Scientist: The target is a LuxR C-terminal-related transcriptional regulator from Micromonospora, possibly just one domain of it: MSTQLASVAADTTPAATRPPAFHRLTRDQIRLLHMLADGLTHDQMATRVGCHTTTARARLHRAYQHLGASNGPHAVAILARSGLLPGTGKAARL

The starting binder is a 114-residue nanobody: DVQLQESGGGLVQAGGSLRLSCAASGSISSIYIIGWWRQAPGKEREFVARIFDNTDIALADSVKGRFTISIDSAENTLALQMNRLKPEDTAVYYCFALLDRMYWGQGTQVTVSS

The predicted pose of the binder on its target:
């Protein structure tokens, strides 16, 4: 008799092209990042989405991690360069 | 769930034109952001063009005036018309869509010879 040993001997991840760092962002996370870019505070974001401020802050932190961003301004800059912010015409609807 | 399939890639001489298409399974009308990214050999993926909410179009500076992005709602497809192609436009072009989350196609190769 013998014990069957299971092992992973080869990398199963191919050398295929990987998507951009923001590929894990959800629509809800993008929405919060847009509110941040519009100058809303965490309290204002929480009110708009119907959650506690600590929840809004935590969701933003996860969005930063998906973007590889160090902070809110960095996250907004990454979004702008990635084409994930609305154009200035839409932002000027005041 | 949305499946995205690119087509229309190929080999073209510099100065030429090419039209890429992205077929979507599921409702294109519910797409918040849809667009194109590309990745040249040995480089990071870069933004090419996208449409927000069917009305807000943005293109990367490097392709403005040469590329046009559009949606055909009846065919449920996204198109990228590429004119005056340059060797530096050589890349794999990826369709992407944001609904509840990000969806990506497998890519189509565009090669521009000098």
């Amino acid at each position: 008799m013998s014990t069957q040993l299971a092992s992973v001997a080869a990398d199963t991840t191919p050398a295929a092209t990987r998507p951009p760092a923001f590929h894990r962002l959800t629509r809800d996370q993008i929405r919060l990042l847009h509110m941040l870019a519009d100058g809303l505070t965490h309290d204002q974001m929480a009110t708009r989405v119907g959650c506690h401020t600590t929840t809004a802050r935590a969701r933003l932190h996860r969005a930063y991690q998906h973007l590889g961003a160090s902070n809110g301004p960095h996250a907004v800059a990454i979004l702008a360069r990635s084409g994930l912010l609305p154009g200035t015409g839409k932002a000027a609807r005041l | 769930d949305v499946q995205l399939q690119e087509s229309g890639g190929g080999l073209v001489q510099a100065g030429g034109s090419l039209r890429l298409s992205c077929a979507a399974s599921g409702s294109i009308s519910s797409i918040y952001i849809i667009g194109w990214w590309r990745q040249a050999p040995g480089k990071e993926r870069e933004f090419v063009a996208r449409i927000f909410d069917n009305t807000d179009i943005a293109l990367a500076d490097s392709v403005k005036g040469r590329f046009t992005i559009s949606i055909d709602s009846a065919e449920n497809t996204l198109a990228l018309q590429m004119n005056r192609l340059k060797p530096e436009d050589t890349a794999v072009y990826y369709c992407f869509a944001l609904l509840d989350r990000m969806y990506w196609g497998q890519g189509t190769q565009v090669t521009v010879s000098s």

Where does it sit?

Colleague: Across two stretches of target helix and loop, roughly A16 to H34 and R81 to G87. The binder's CDR3 meets target F22, H23, R27 and I30, while CDR1 reaches R27, H34 and L84. CDR2 follows the target's G83 to G87 loop, and framework residues cover P19, P20, F22 and S82. Numbering is sequential along each chain, with no antibody scheme. All structures and effects on binding here are computed, not measured.

Scientist: What happens with S30D, L99I and M102Q together?

Colleague: They are expected to help greatly, and this variant becomes the working design. In CDR3, Q102 lies against target F22 and H23 as methionine does, but its amide adds hydrogen bonds to the backbone of F22, H23 and L25. Binder positions 30 and 99 go from little or no contact to backbone hydrogen bonds with target R27. The pose also shifts, so no single swap can take the credit.

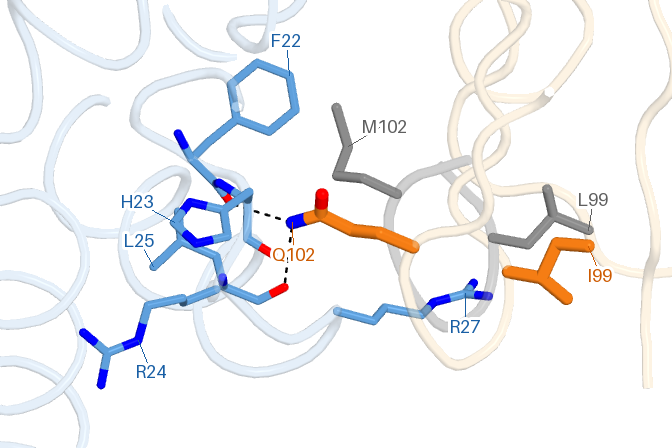
M102Q and L99I beside target F22, H23, L25 and R27, with old side chains gray, new ones orange and target residues blue. Here and below, any dashes link polar atoms that lie close in one sampled model; a bond that most other predictions lack is treated as absent in the text.

Scientist: And R50F, in CDR2?

Colleague: It is predicted to be very damaging. R50 donates hydrogen bonds to the backbone of target G83 and L85. Phenylalanine rests against G83 and L84 but has no donor. The binder moves, and its W37 and D56 lose hydrogen bonds too. This target loop seems to need a polar partner.

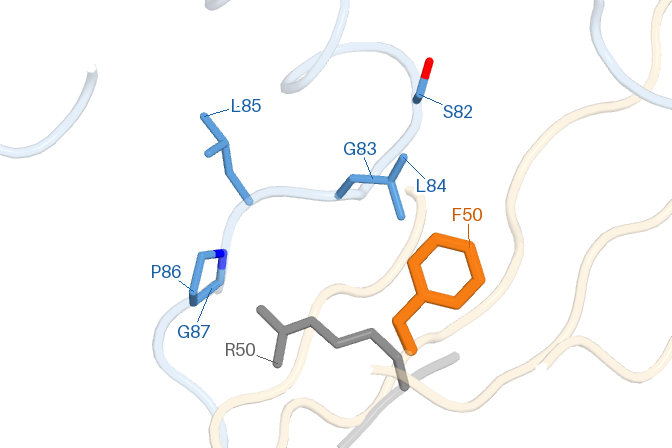
R50F beside target G83, L84 and L85.

Scientist: What about D56Y?

Colleague: That swap is expected to hurt badly. D56, in CDR2, hydrogen-bonds to the backbone of target G87. With tyrosine there, the binder cannot be placed reliably. A bulky ring may not fit where the short aspartate meets the loop, but that is an inference.

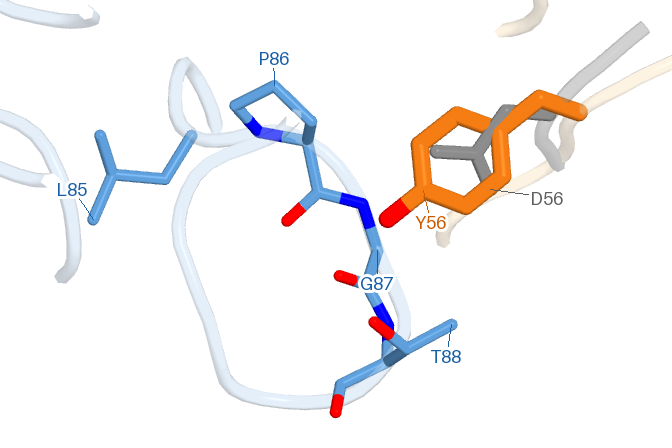
D56Y near target L85 to T88, with the variant laid onto the earlier pose.

Scientist: Suppose CDR3 takes L98H, I99L and D100N.

Colleague: The prediction is severe damage. In the working design, L98 nestles against target R27 and I30, I99 makes a backbone hydrogen bond to R27, and D100 only grazes it. The variant has no trustworthy pose to compare. Polar histidine may suit leucine's spot poorly, though the three swaps cannot be separated.

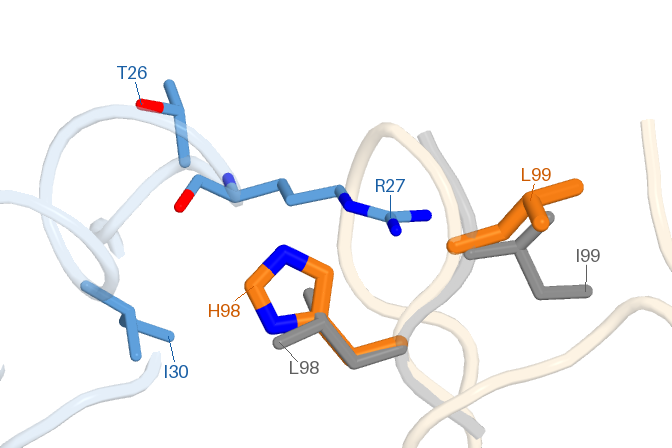
L98H and I99L near target T26, R27 and I30, with the variant laid onto the earlier pose.

Scientist: How do D30S, L98Y and I99R fare?

Colleague: They too are expected to hurt greatly. All three replace residues touching target R27, and the new arrangement is too uncertain to read. Possibly the tyrosine crowds the site, or removing an acid while adding an arginine repels the positively charged R27.

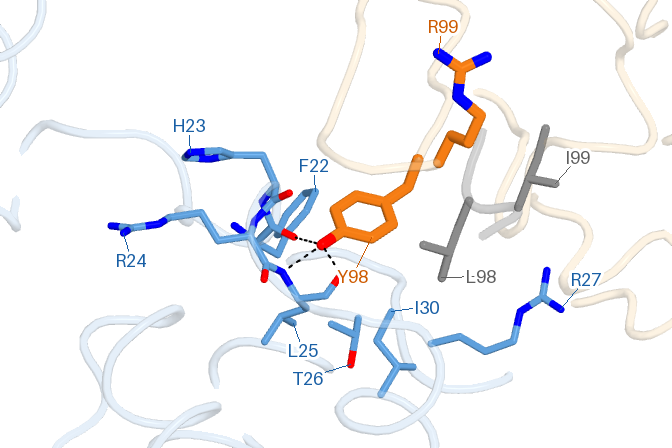
L98Y and I99R near target F22 to R27 and I30.

Scientist: What about R50H with Q102L?

Colleague: The pair is predicted to be damaging. The shorter H50 keeps a hydrogen bond to the backbone of target G83 but misses L85. L102 still covers target F22 and H23, without glutamine's hydrogen bonds. As the pose shifts, binder W37 and D56 also lose their bonds to the target backbone. Either swap could be responsible.

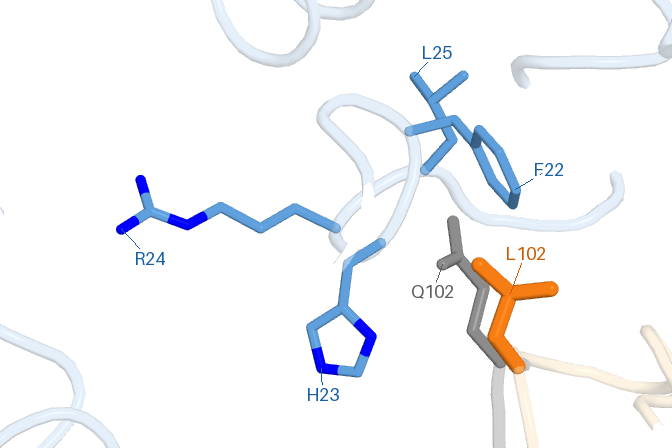
Q102L beside target F22 to L25.

Scientist: And F52M alone?

Colleague: It is predicted to be tolerated, with no clear gain, so the working design keeps F52. This CDR2 ring sits against target H34 and P86. Flexible methionine keeps both contacts and reaches L84, which suggests that either nonpolar shape can serve.

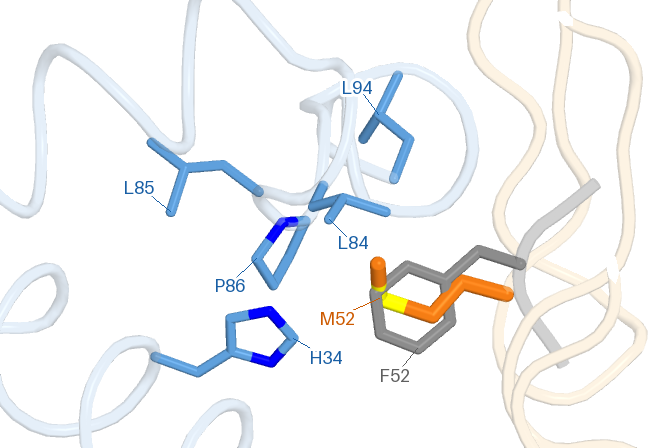
F52M among target H34, L84 and P86.

Scientist: What does Q102S do?

Colleague: Predicted binding hardly changes, and Q102 stays. Serine keeps the contact and backbone bond with target H23 but gives up F22 and L25. New hydrogen bonds elsewhere, including binder Q39 to target A16 and binder W104 to H23, may compensate. Glutamine's full set of bonds appears dispensable.

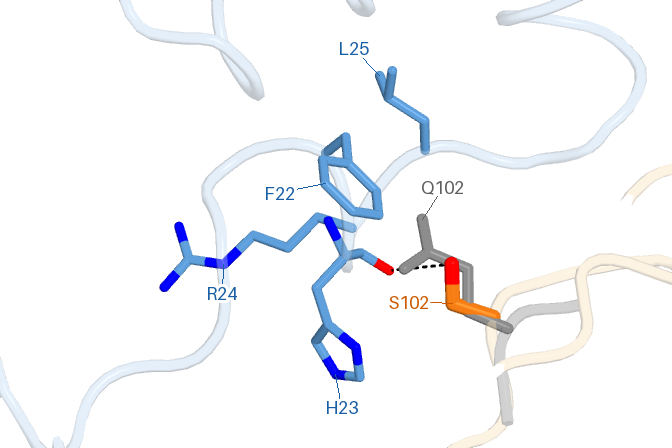
Q102S beside target F22 to L25.

Scientist: And F96Y, at the start of CDR3?

Colleague: That is expected to be neutral, and it is not carried forward. Either ring leans on target F22, and the added hydroxyl finds no target partner. Elsewhere, binder E44 gains a salt bridge to target R18, and binder T55 a hydrogen bond to target K90, with no evident benefit.

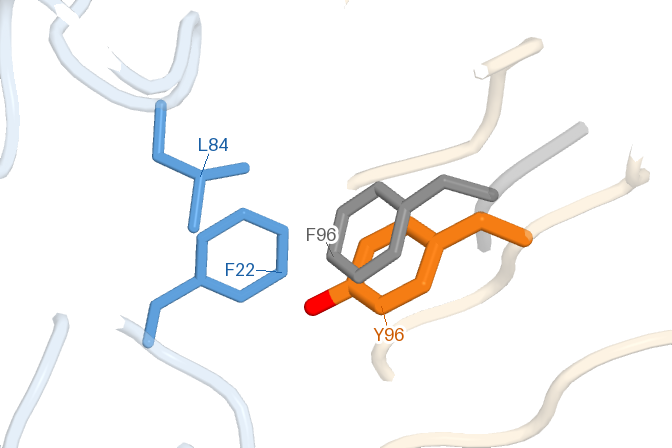
F96Y near target F22 and L84.

Scientist: What comes of D100N with Q102M?

Colleague: Together they are predicted to be highly damaging. M102 stays against target F22 and H23 but drops the hydrogen bonds. In a shifted pose, N100 gains a backbone bond to target R27 while binder I99 loses its own. Removing a negative charge near R27 might matter, but this pair does not isolate that effect.

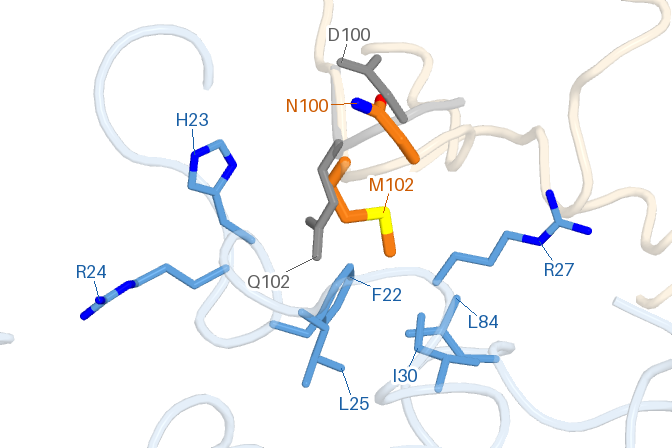
Q102M and D100N near target F22, H23 and R27.

Scientist: How about D30Y, R50V and Q102V?

Colleague: That combination is expected to hurt. Y30 has no lasting contact to replace aspartate's bond with target R27. V50 merely brushes target G83, and V102 touches F22 and H23 without hydrogen bonding. Losing arginine's reach to the loop fits the other swaps at 50, though the blame may be shared.

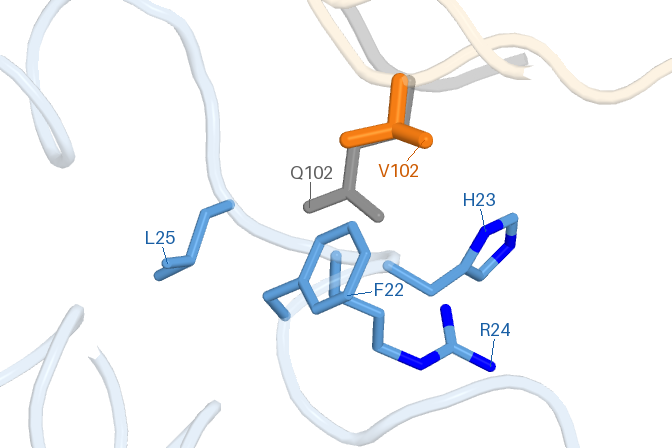
Q102V beside target F22 to L25.

Scientist: And F96M?

Colleague: It is predicted to be advantageous and joins the working design. Where phenylalanine presses on target F22, methionine only skims F22 and L84, and binder D100 regains its backbone bond to target R27. A flexible side chain may let CDR3 settle better. However, that bond also appears in variants that fare poorly, so the contacts do not fully explain the gain.

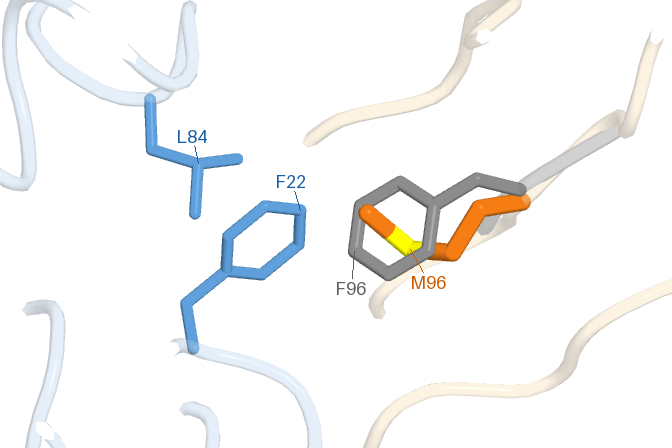
F96M near target F22 and L84, with the old binder laid onto the new pose.

Scientist: What about D56L with L98Y?

Colleague: Expect them to hurt badly. D56 bonds to the backbone of target G87 and touches K90, while L98 fits against target R27 and I30. No dependable pose emerges once they are replaced. Both positions have changed in other variants that could not be placed, so either or both may be sensitive.

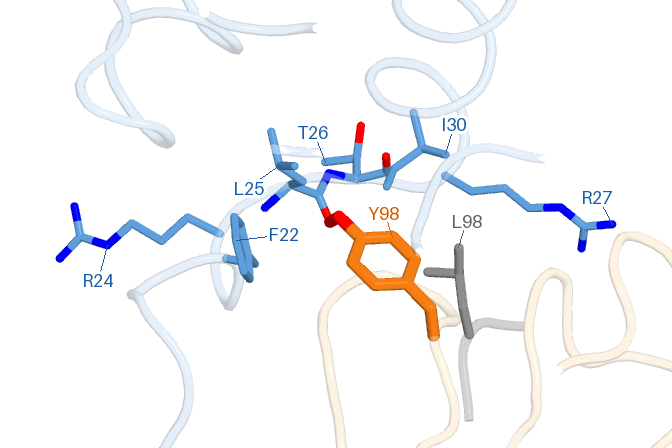
L98Y near target T26, R27 and I30.

Scientist: And Q102M by itself?

Colleague: The swap is predicted to be tolerated, without improvement, so Q102 remains. The pose shifts, and methionine trades the hydrogen bonds for contact with target L84 while still covering F22 and H23. That casts suspicion on D100N in the earlier pair, although the working design has since gained M96.

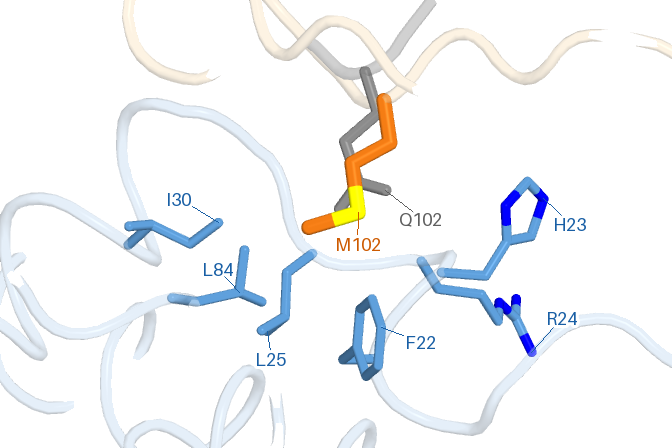
Q102M near target F22, H23 and L84.

Scientist: What do Y32V and I99F do?

Colleague: They are expected to hurt. In CDR1, Y32 lies against target R27, H34 and L94 and hydrogen-bonds to H34, whereas the small valine keeps only L94. F99 scarcely meets target R27 and loses isoleucine's backbone bond to it. A new salt bridge from binder D53 to target R93 apparently cannot offset these losses.

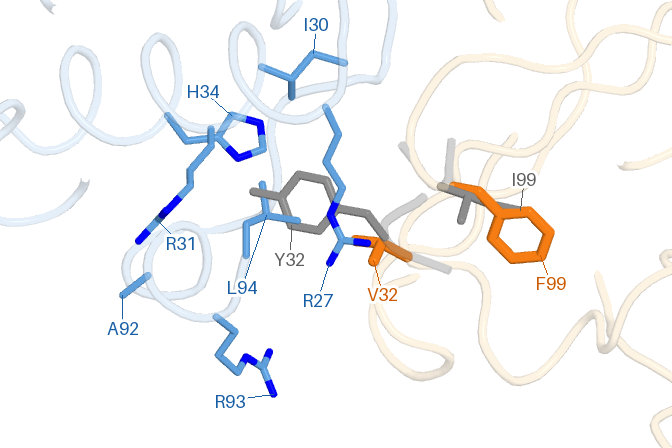
Y32V and I99F near target R27, H34, R93 and L94.

Scientist: Suppose F52M comes with I57F.

Colleague: This pair is predicted to be advantageous, and both enter the working design. M52 keeps target H34 and P86 and adds L84 and L85. Binder position 57 has no stable target contact before or after. Since F52M alone is neutral in the earlier background, F57 may help indirectly by shaping CDR2, but its role is not isolated.

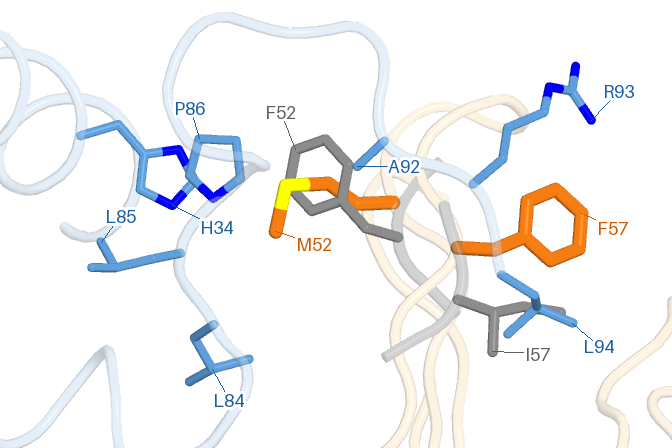
F52M and I57F with target H34, L84, L85 and P86.

Scientist: And R50Y with F57N?

Colleague: Heavy damage is predicted. Y50 bonds to the backbone of target L85 but loses G83, and N57, like phenylalanine, makes no lasting contact. The binder shifts, drawing its M52 away from target L84 and L85 and its F47 away from target S82. A looser hold on the loop is plausible, with either swap contributing.

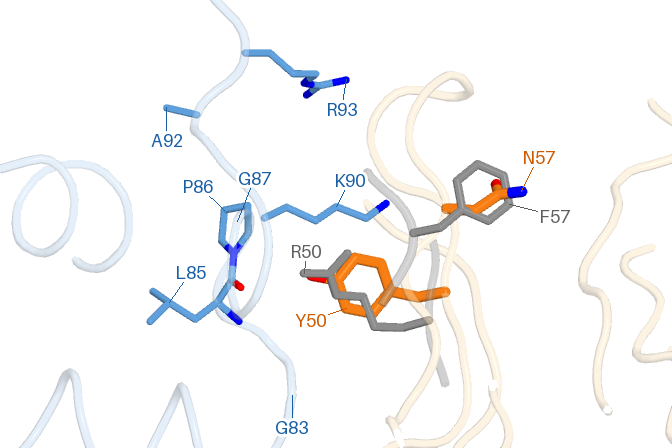
R50Y and F57N with target G83, L85, P86 and G87.

Scientist: Which design comes out best overall?

Colleague: The one carrying S30D, F52M, I57F, F96M, L99I and M102Q. It is predicted to bind far better than the start, and its interface is modelled with confidence: DVQLQESGGGLVQAGGSLRLSCAASGSISDIYIIGWWRQAPGKEREFVARIMDNTDFALADSVKGRFTISIDSAENTLALQMNRLKPEDTAVYYCMALIDRQYWGQGTQVTVSS

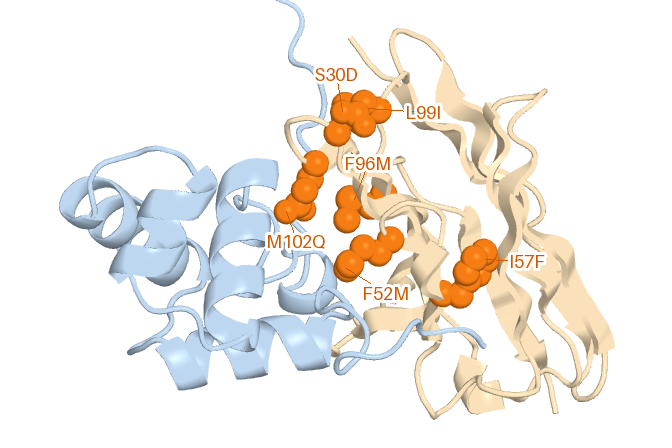
The final complex, with the target pale blue, the binder pale orange and side chains that differ from the start as orange spheres.

Scientist: So what does this target want from a binder?

Colleague: The predictions favor polar partners for the backbone of its G83 to G87 loop: a long donor, arginine, at binder position 50 and a short aspartate at 56. Nonpolar contact from binder I33, W37, F47 and M52 surrounds them. Around target R27, I30 and H34, they favor keeping the binder's aromatic Y32 and aliphatic L98 and I99, along with the acids D100 and D30, the latter forming a salt bridge to R27 in the final model.

Near target F22, methionine is preferred to a ring at binder position 96, while 102 accepts glutamine, serine or methionine. M52 with F57 is favored as a pair. The predictions argue against replacing R50 or D56 and, less certainly because those swaps come in groups, against rings at 98, shrinking Y32 or removing the charge of D100.